# Mutating a minibinder against a bacterial hydrolase-like domain

An exposed strand edge poses a chemical problem: its backbone already hydrogen bonds with water, so a binder must replace those bonds while also suiting the oily and charged side chains nearby. Here that edge, flanked by a helix and loops, belonged to a bacterial KANL3/Tex30 alpha/beta hydrolase-like domain-containing protein. All structures and binding effects below were computed, and none was measured.

Target sequence: MNTFILPGYSSSNKEWLEQCSTSISVDGFIRPVYWDHWKDEKEIFDAKEKANLIARHSKGDKVNIIAKSIGTIVASLVINQIPDQINKVIFCGIPLNDINSLEKKIILDSIAKIDKAKIICLQNNKDPHGDESQVKDFLSDSIEIKIKEADNHSYNYFKDFNDFLNS

Starting 64-residue minibinder: SEVWTSENYKVRLAGIEDGTARFFIFADPDGDEADSEPLIKDVPVSDMDAFIDDVLALPPDDLF

A model of the two together, with the target as the first chain:
Amino acid sequence: MNTFILPGYSSSNKEWLEQCSTSISVDGFIRPVYWDHWKDEKEIFDAKEKANLIARHSKGDKVNIIAKSIGTIVASLVINQIPDQINKVIFCGIPLNDINSLEKKIILDSIAKIDKAKIICLQNNKDPHGDESQVKDFLSDSIEIKIKEADNHSYNYFKDFNDFLNS
Amino acid sequence: SEVWTSENYKVRLAGIEDGTARFFIFADPDGDEADSEPLIKDVPVSDMDAFIDDVLALPPDDLF
């Protein structure tokens, strides 16, 4: 089993990534994914390239995913590529205000390929990148949405992550 | 923390809690850990020696 942790775009997400990866306890490898543009500003973020690397590193084994913000696009591309390998998926803060219609379709297509019991969305109700009403309208009743009382984009819900991955 | 190295990997014991050992695995055995992107693996204490030996025997690019 491999558990991939896919952070948000900015280098400030490195702290979240490290806190998340050390706070969870699951069977198999925990694989925090560091974005190349955090070390080299000339590097361009290519979600398809990142998803291809993750799929190769899975080695045909079962996969968990914890994805935050732009990480939800990369996660969706992974799910679309290897749907039969997906064990459990956590989406946090789908950045609906920041993504285009193609990226939205990629997310919806990915959710349609897996059992809805395998995936949850954690959503801060007043997230500035996409609020509760936007995410509920976008997802409808396709998957479980856990609403949190918060007005930020932080998603430090590591206990909830651990509980779902081990349920 | 104890450390083991091969040509391809470095394995660091981060700690033991409730009979479970937590390891960090690094792709560059000579690299600076502060600039590294480790993998994390929890194993039962009874399996520590076998796990260390298994990782150190892996070819390059197998984990990363």

The binder's fourth strand paired with that edge through a backbone hydrogen bond from binder I40 to target I30. Each design was made from the best one so far, called the template.

## P to F at position 38

Binder loop residue P38 only grazed target P32 and Y34. Built from the starting template, the F variant was predicted to be the stronger binder, and it became the template. F38 packed against target E18 and P32, its larger ring probably covering surface that proline could not reach.

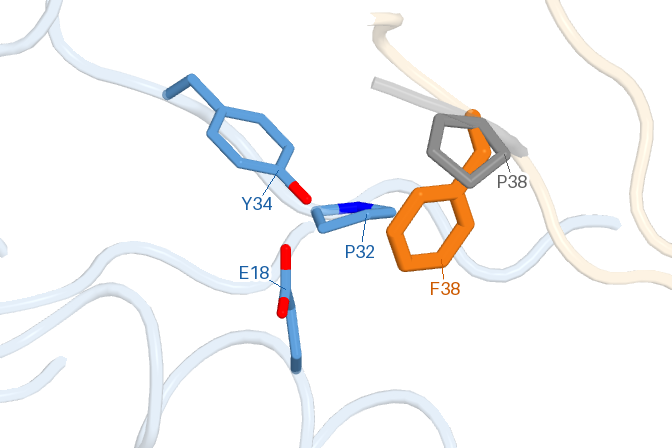
P to F at position 38 beside target E18, P32 and Y34, with the old side chain gray, the new one orange and target residues blue. The close-ups each come from a single predicted structure, whose polar contacts are dashed; some don't hold up in repeat predictions, and the text doesn't count them.

## D to N at position 35, D to Q at position 42

Binder loop residue D35 had no lasting contact in this template, while strand residue D42 hydrogen bonded to target S25. The variant's modelled hold was neither firmer nor looser, so the template stayed. N35 brushed target K14. Q42 kept the S25 bond and reached target V26 and G28, but binder L39 left target F29 and binder D62 lost its backbone bond to target K59, perhaps cancelling the gains.

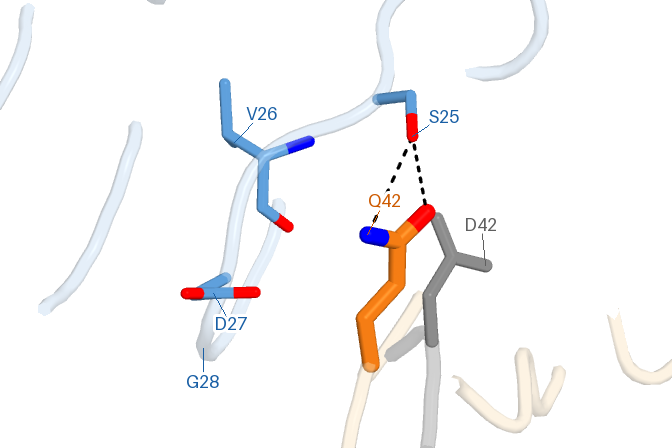
D to Q at position 42 with target S25, V26, D27 and G28.

## V to L at position 43

Binder V43, on the fourth strand, had no persistent target contact. Leucine left the binder on par with the template in predicted binding and was not kept. L43 made no steady contact either, which probably explained the tie, although binder F51 now met target F29.

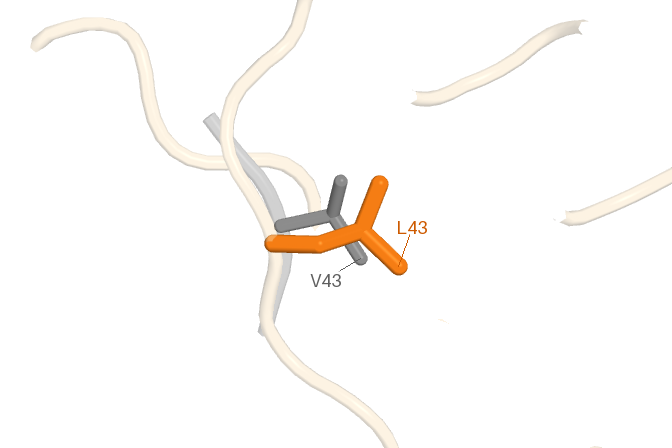
V to L at position 43, with no target residue near enough to draw.

## I to M at position 25, V to L at position 43

Binder I25, on the third strand, rested against target F29, and V43 was clear of the target. These mutations produced no net change in computed binding, and the template stood. M25 still met F29 and L43 stayed clear, though binder L39 lost F29. One oily side chain apparently substituted for another.

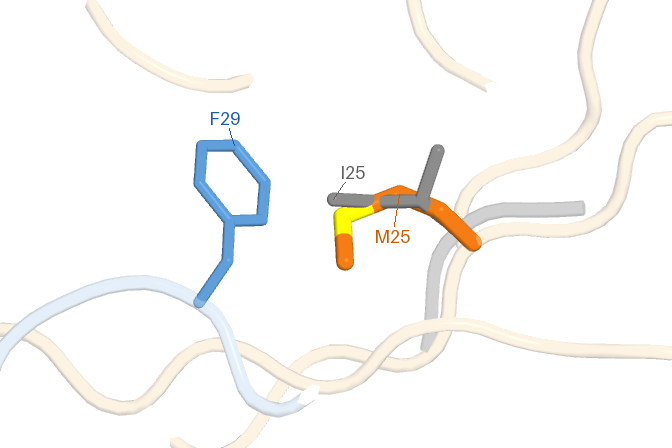
I to M at position 25 beside target F29.

## K to P at position 41, L to A at position 58

Binder strand residue K41 lay against target G28 and F29, while loop residue L58 had no regular contact. The variant was predicted to engage far less strongly than the template and was dropped. No reliable pose emerged. Proline lacks a backbone NH and may have distorted the pairing strand, but trimming L58 could also have unsettled the fold.

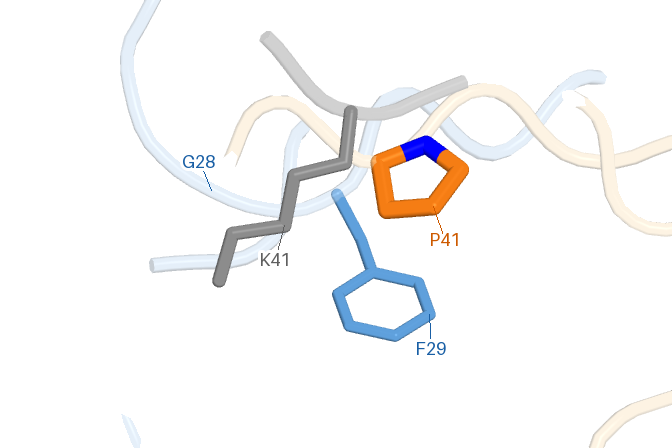
K to P at position 41 with target G28 and F29.

## L to S at position 39, I to V at position 40

On the pairing strand, binder L39 leaned on target F29 and R31, and I40 on target S21, T22 and I30. This variant was modelled as the weaker binder and was set aside. S39 only skimmed the target strand, and V40 kept the backbone bond but lost T22. Both side chains shrank, so reduced nonpolar coverage was the likely cost.

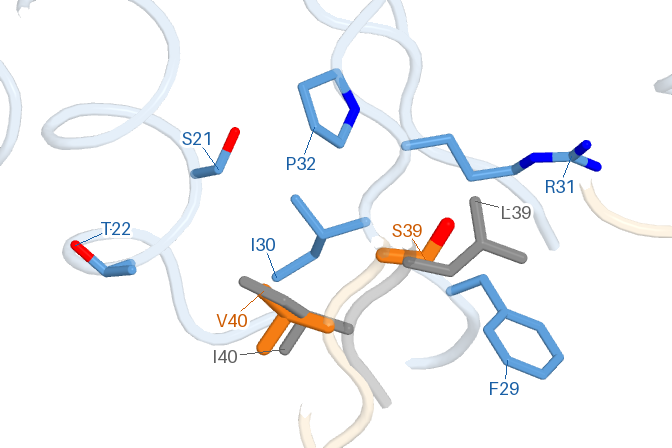
L to S at position 39 and I to V at position 40 with target S21, T22 and F29 through P32.

## L to A at position 39, D to G at position 42

Binder L39 covered target F29 and R31, and D42 bonded to target S25. Against the template, the predicted hold was much looser, and neither mutation was kept. A39 made only glancing contacts and G42 no steady ones. Binder R22 also lost its bond to target I24, and binder I40 its packing on target I30, suggesting that the damage spread to neighbouring contacts.

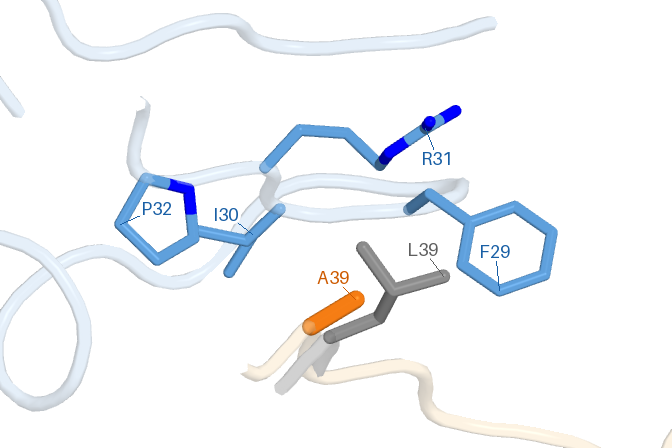
L to A at position 39 beside target F29, I30, R31 and P32.

## R to L at position 22, I to V at position 40

From the third strand, binder R22 hydrogen bonded to the backbone of target T22 and I24, while I40 packed on target S21, T22 and I30. The pair made the binder far inferior in predicted binding and was discarded. No dependable pose was found. Leucine's side chain cannot donate hydrogen bonds, a plausible cause, though V40 may have contributed.

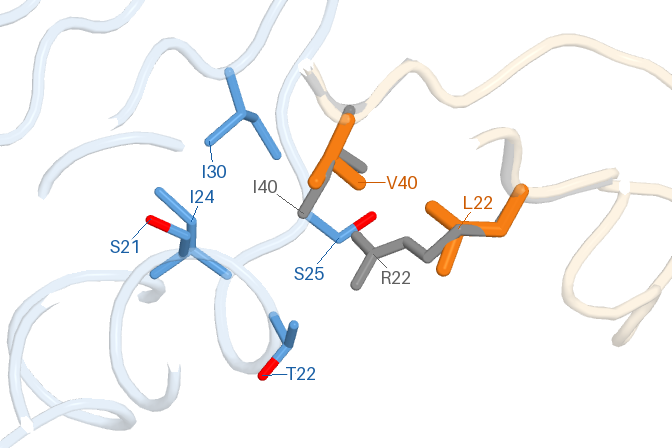
R to L at position 22 and I to V at position 40, laid onto the template's pose, with target S21, T22, I24, S25 and I30.

## I to L at position 25, D to E at position 62

Binder I25 touched target F29, and loop residue D62 held target K59 by a salt bridge and a backbone hydrogen bond. The mutations brought no net change in modelled binding, so the template remained. L25 preserved the F29 contact, whereas E62 hardly reached K59, suggesting that this charge pair was dispensable.

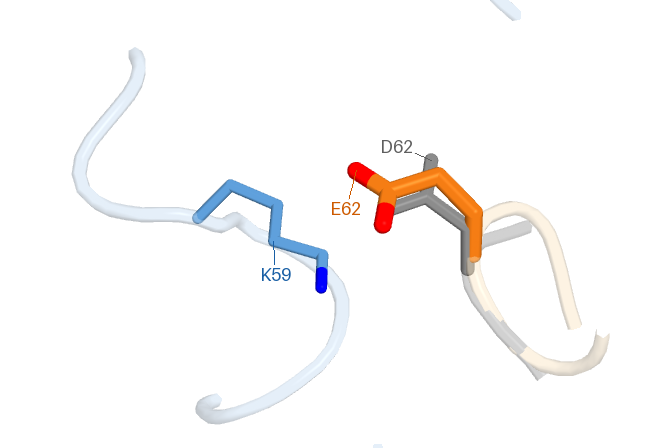
D to E at position 62 beside target K59.

## E to T at position 37

Binder loop residue E37 lay on target Y34 and formed a salt bridge with target K39. The T variant was expected to engage less strongly than the template and was not adopted. T37 kept neither contact, presumably being too short for the ring and having no charge to offer the lysine.

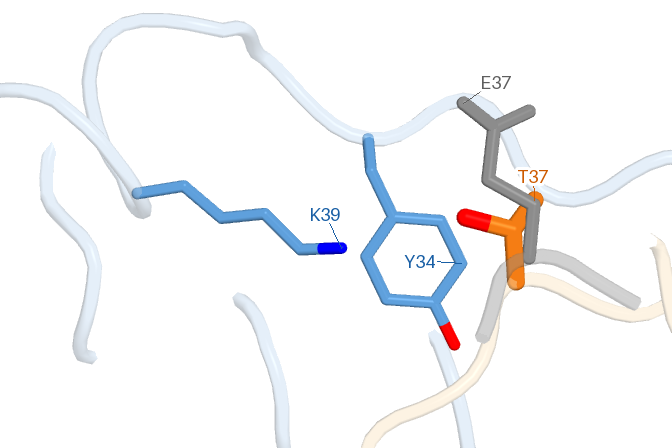
E to T at position 37 with target Y34 and K39.

## E to L at position 37, D to E at position 62

Binder E37 contacted target Y34 and K39, and D62 paired with target K59. The variant was predicted to be neither stronger nor weaker, leaving the template in place. L37 still packed on Y34, and E62 bridged to K59. Nonpolar contact with the ring may have made up for the lost bridge to K39.

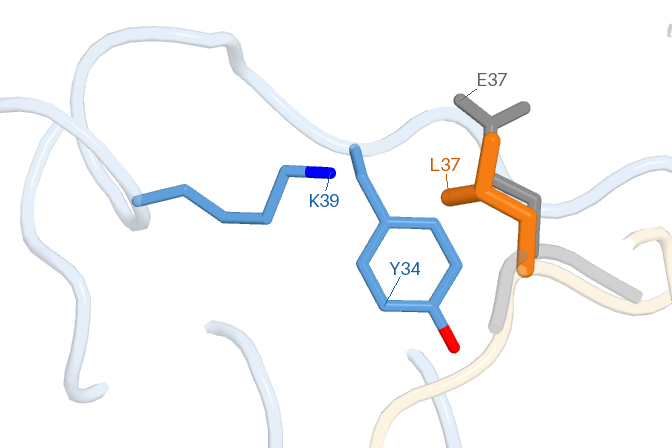
E to L at position 37 with target Y34 and K39.

## L to R at position 39

Binder L39 sat against target F29 and R31. With arginine there, the computed hold was far looser, and the template was retained. The complex had no trustworthy pose. A bulky positive side chain next to target R31 probably added repulsion while removing a good nonpolar fit.

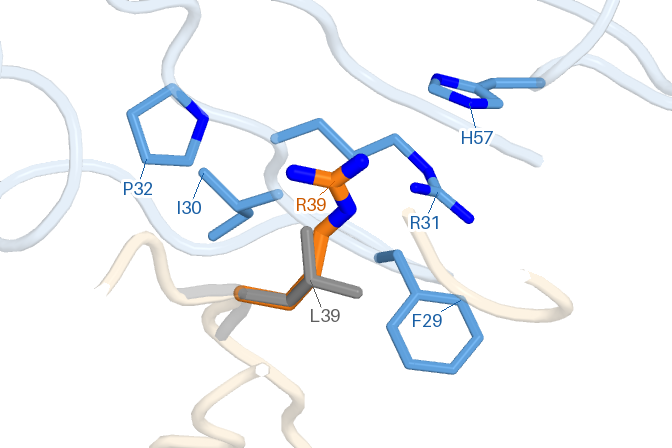
L to R at position 39, laid onto the template's pose, with target F29 through P32 and H57.

## D to N at position 62, L to A at position 63

Near the binder's C-terminus, D62 paired with target K59, while L63 packed on target F29 and bonded through its backbone to target R31. The mutations made the binder inferior in predicted binding and were dropped. N62 still hydrogen bonded to K59, but A63 merely brushed R31, and binder F38 lost target P32. Uncovering F29 seemed a likely cost, though it was not isolated.

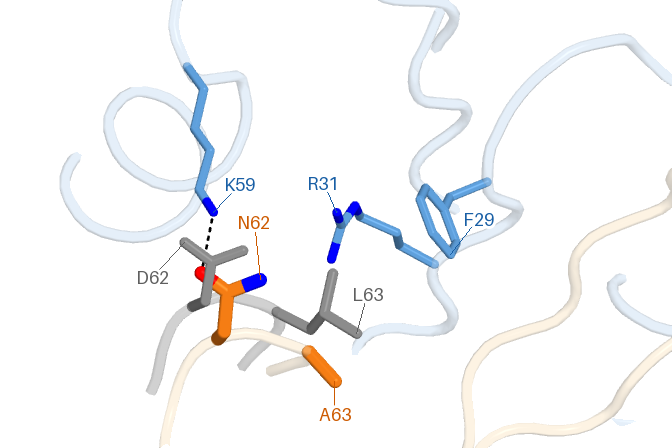
D to N at position 62 and L to A at position 63 with target F29, R31 and K59.

## R to K at position 22, K to N at position 41

Binder R22 bonded to the backbone of target T22 and I24, and K41 rested on target G28 and F29. These mutations produced a large loss in modelled binding and were not kept. N41 retained both contacts, but K22 made no lasting ones, and binder L63 left F29. Positive charge alone apparently could not replace arginine's reach and multiple donors, although N41 may have shared the blame.

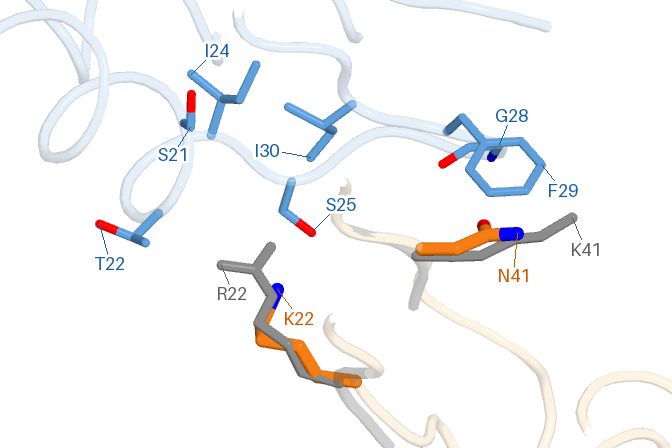
R to K at position 22 and K to N at position 41 with target S21, T22, I24, S25 and G28 through I30.

## K to Y at position 41, D to Q at position 42

Binder K41 lay over target G28 and F29, and D42 bonded to target S25. The variant was predicted to engage more strongly and became the template. Y41 covered the same residues. Q42 packed along target S25 through D27, hydrogen bonded to S25 and D27, and made a backbone bond with G28. Since Q42 had earlier given a tie alongside N35, the flat tyrosine ring probably helped, perhaps in concert with it.

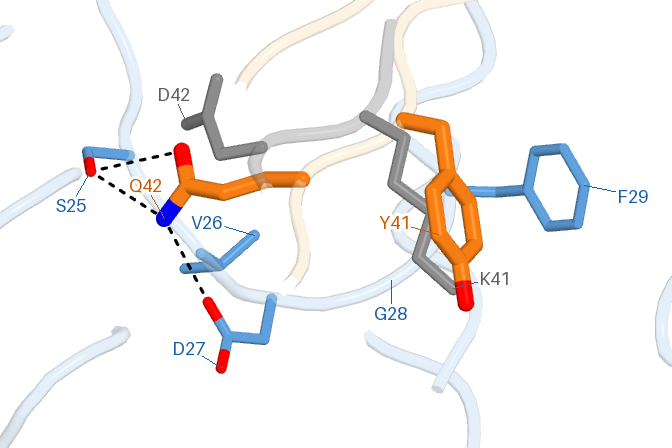
K to Y at position 41 and D to Q at position 42 with target S25 through F29.

## I to D at position 25, V to A at position 43

In this template, binder I25 only grazed target F29, and V43 grazed target D27. The variant was modelled as much the weaker binder and was discarded. It docked differently, with D25 bridging to target R31 and K59 and bonding to target H57, while A43 had no steady contact. The new charge may have pulled the binder out of a more favorable arrangement.

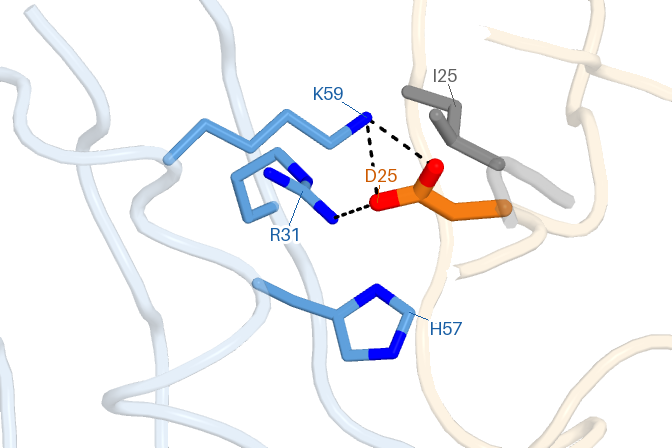
I to D at position 25, with the old binder laid onto the new pose, beside target R31, H57 and K59.

## E to I at position 37, Y to I at position 41

Binder E37 engaged target Y34 and K39, and Y41 covered target G28 and F29. The predicted hold was far looser, so the template stayed. Both isoleucines kept the packing partners, but the K39 bridge vanished and binder Q42 lost target V26 and D27. Branching close to the backbone may have fitted poorly at either position.

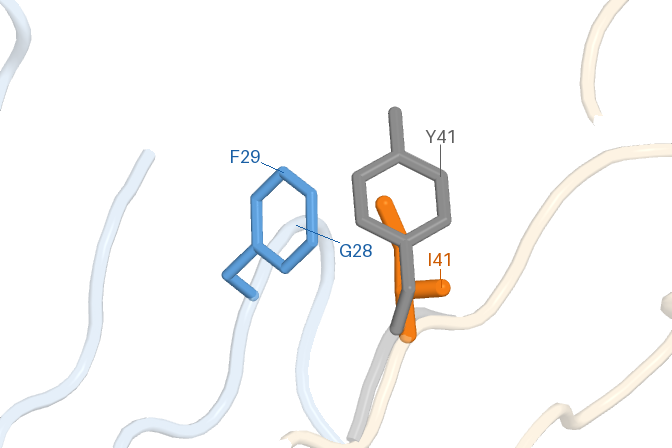
Y to I at position 41 with target G28 and F29.

## D to N at position 35, V to L at position 43

Binder D35 had no stable contact, and V43 lightly touched target D27. Together the mutations made the binder superior in predicted binding, and this design became the template. Their own contacts were unchanged and did not explain the gain, although binder R22 added a bond to the backbone of target S21. Both mutations had appeared in earlier ties, so context presumably mattered.

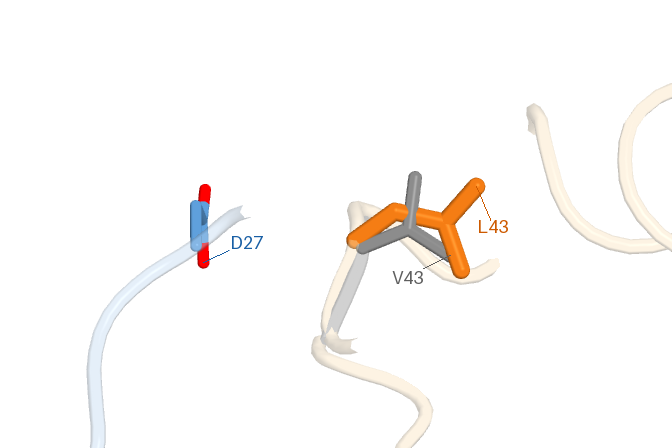
V to L at position 43 beside target D27.

## Y to P at position 41, Q to T at position 42

Binder Y41 covered target G28 and F29, and Q42 engaged target S25 through G28. The mutations produced a large loss in computed binding and were dropped. P41 kept only F29, T42 kept only the backbone bond to G28, and binder L63 left F29. Proline probably strained the strand, and threonine seemed too short for the target loop.

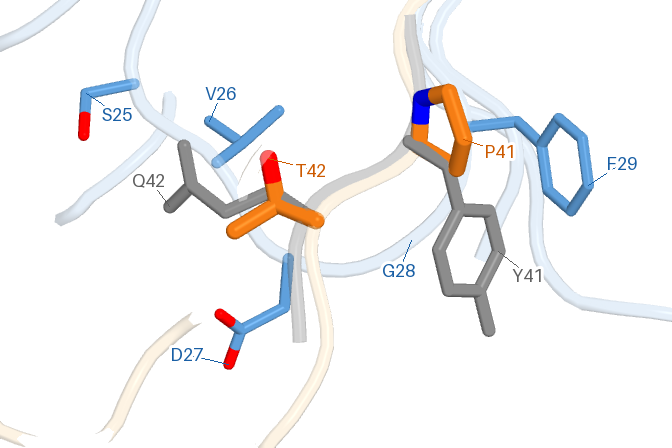
Y to P at position 41 and Q to T at position 42 with target S25 through F29.

## What this target wanted from a binder

The best design carried N35, F38, Y41, Q42 and L43. It was predicted to bind far better than the starting binder, with a confidently modelled interface.

Final sequence: SEVWTSENYKVRLAGIEDGTARFFIFADPDGDEANSEFLIYQLPVSDMDAFIDDVLALPPDDLF

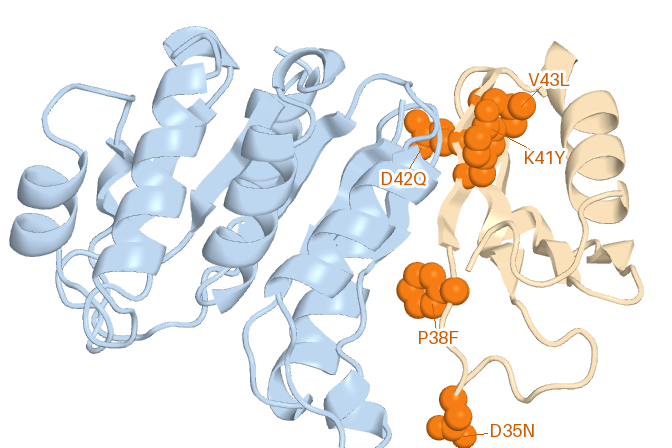
The final complex, with the target pale blue, the binder pale orange and side chains that differ from the start as orange spheres.

The predictions favored an intact pairing strand with substantial nonpolar side chains: binder L39 on target F29 and R31, I40 against target S21, T22 and I30, and Y41 over target G28 and F29. Binder F38 added an aromatic ring between the target helix and P32, and L63 helped cover F29. Of these, only positions 38 and 39 were tested alone.

For polar contacts, they favored long hydrogen-bonding side chains, with binder R22 on the target backbone and Q42 along the S25 to G28 loop. Binder position 37 suited E or L against target Y34, position 25 tolerated I, L or M, and position 62 accepted either acid.

The predictions argued against arginine or small residues at binder position 39, threonine at 37, and designs carrying proline at 41, aspartate at 25 or a replacement for R22.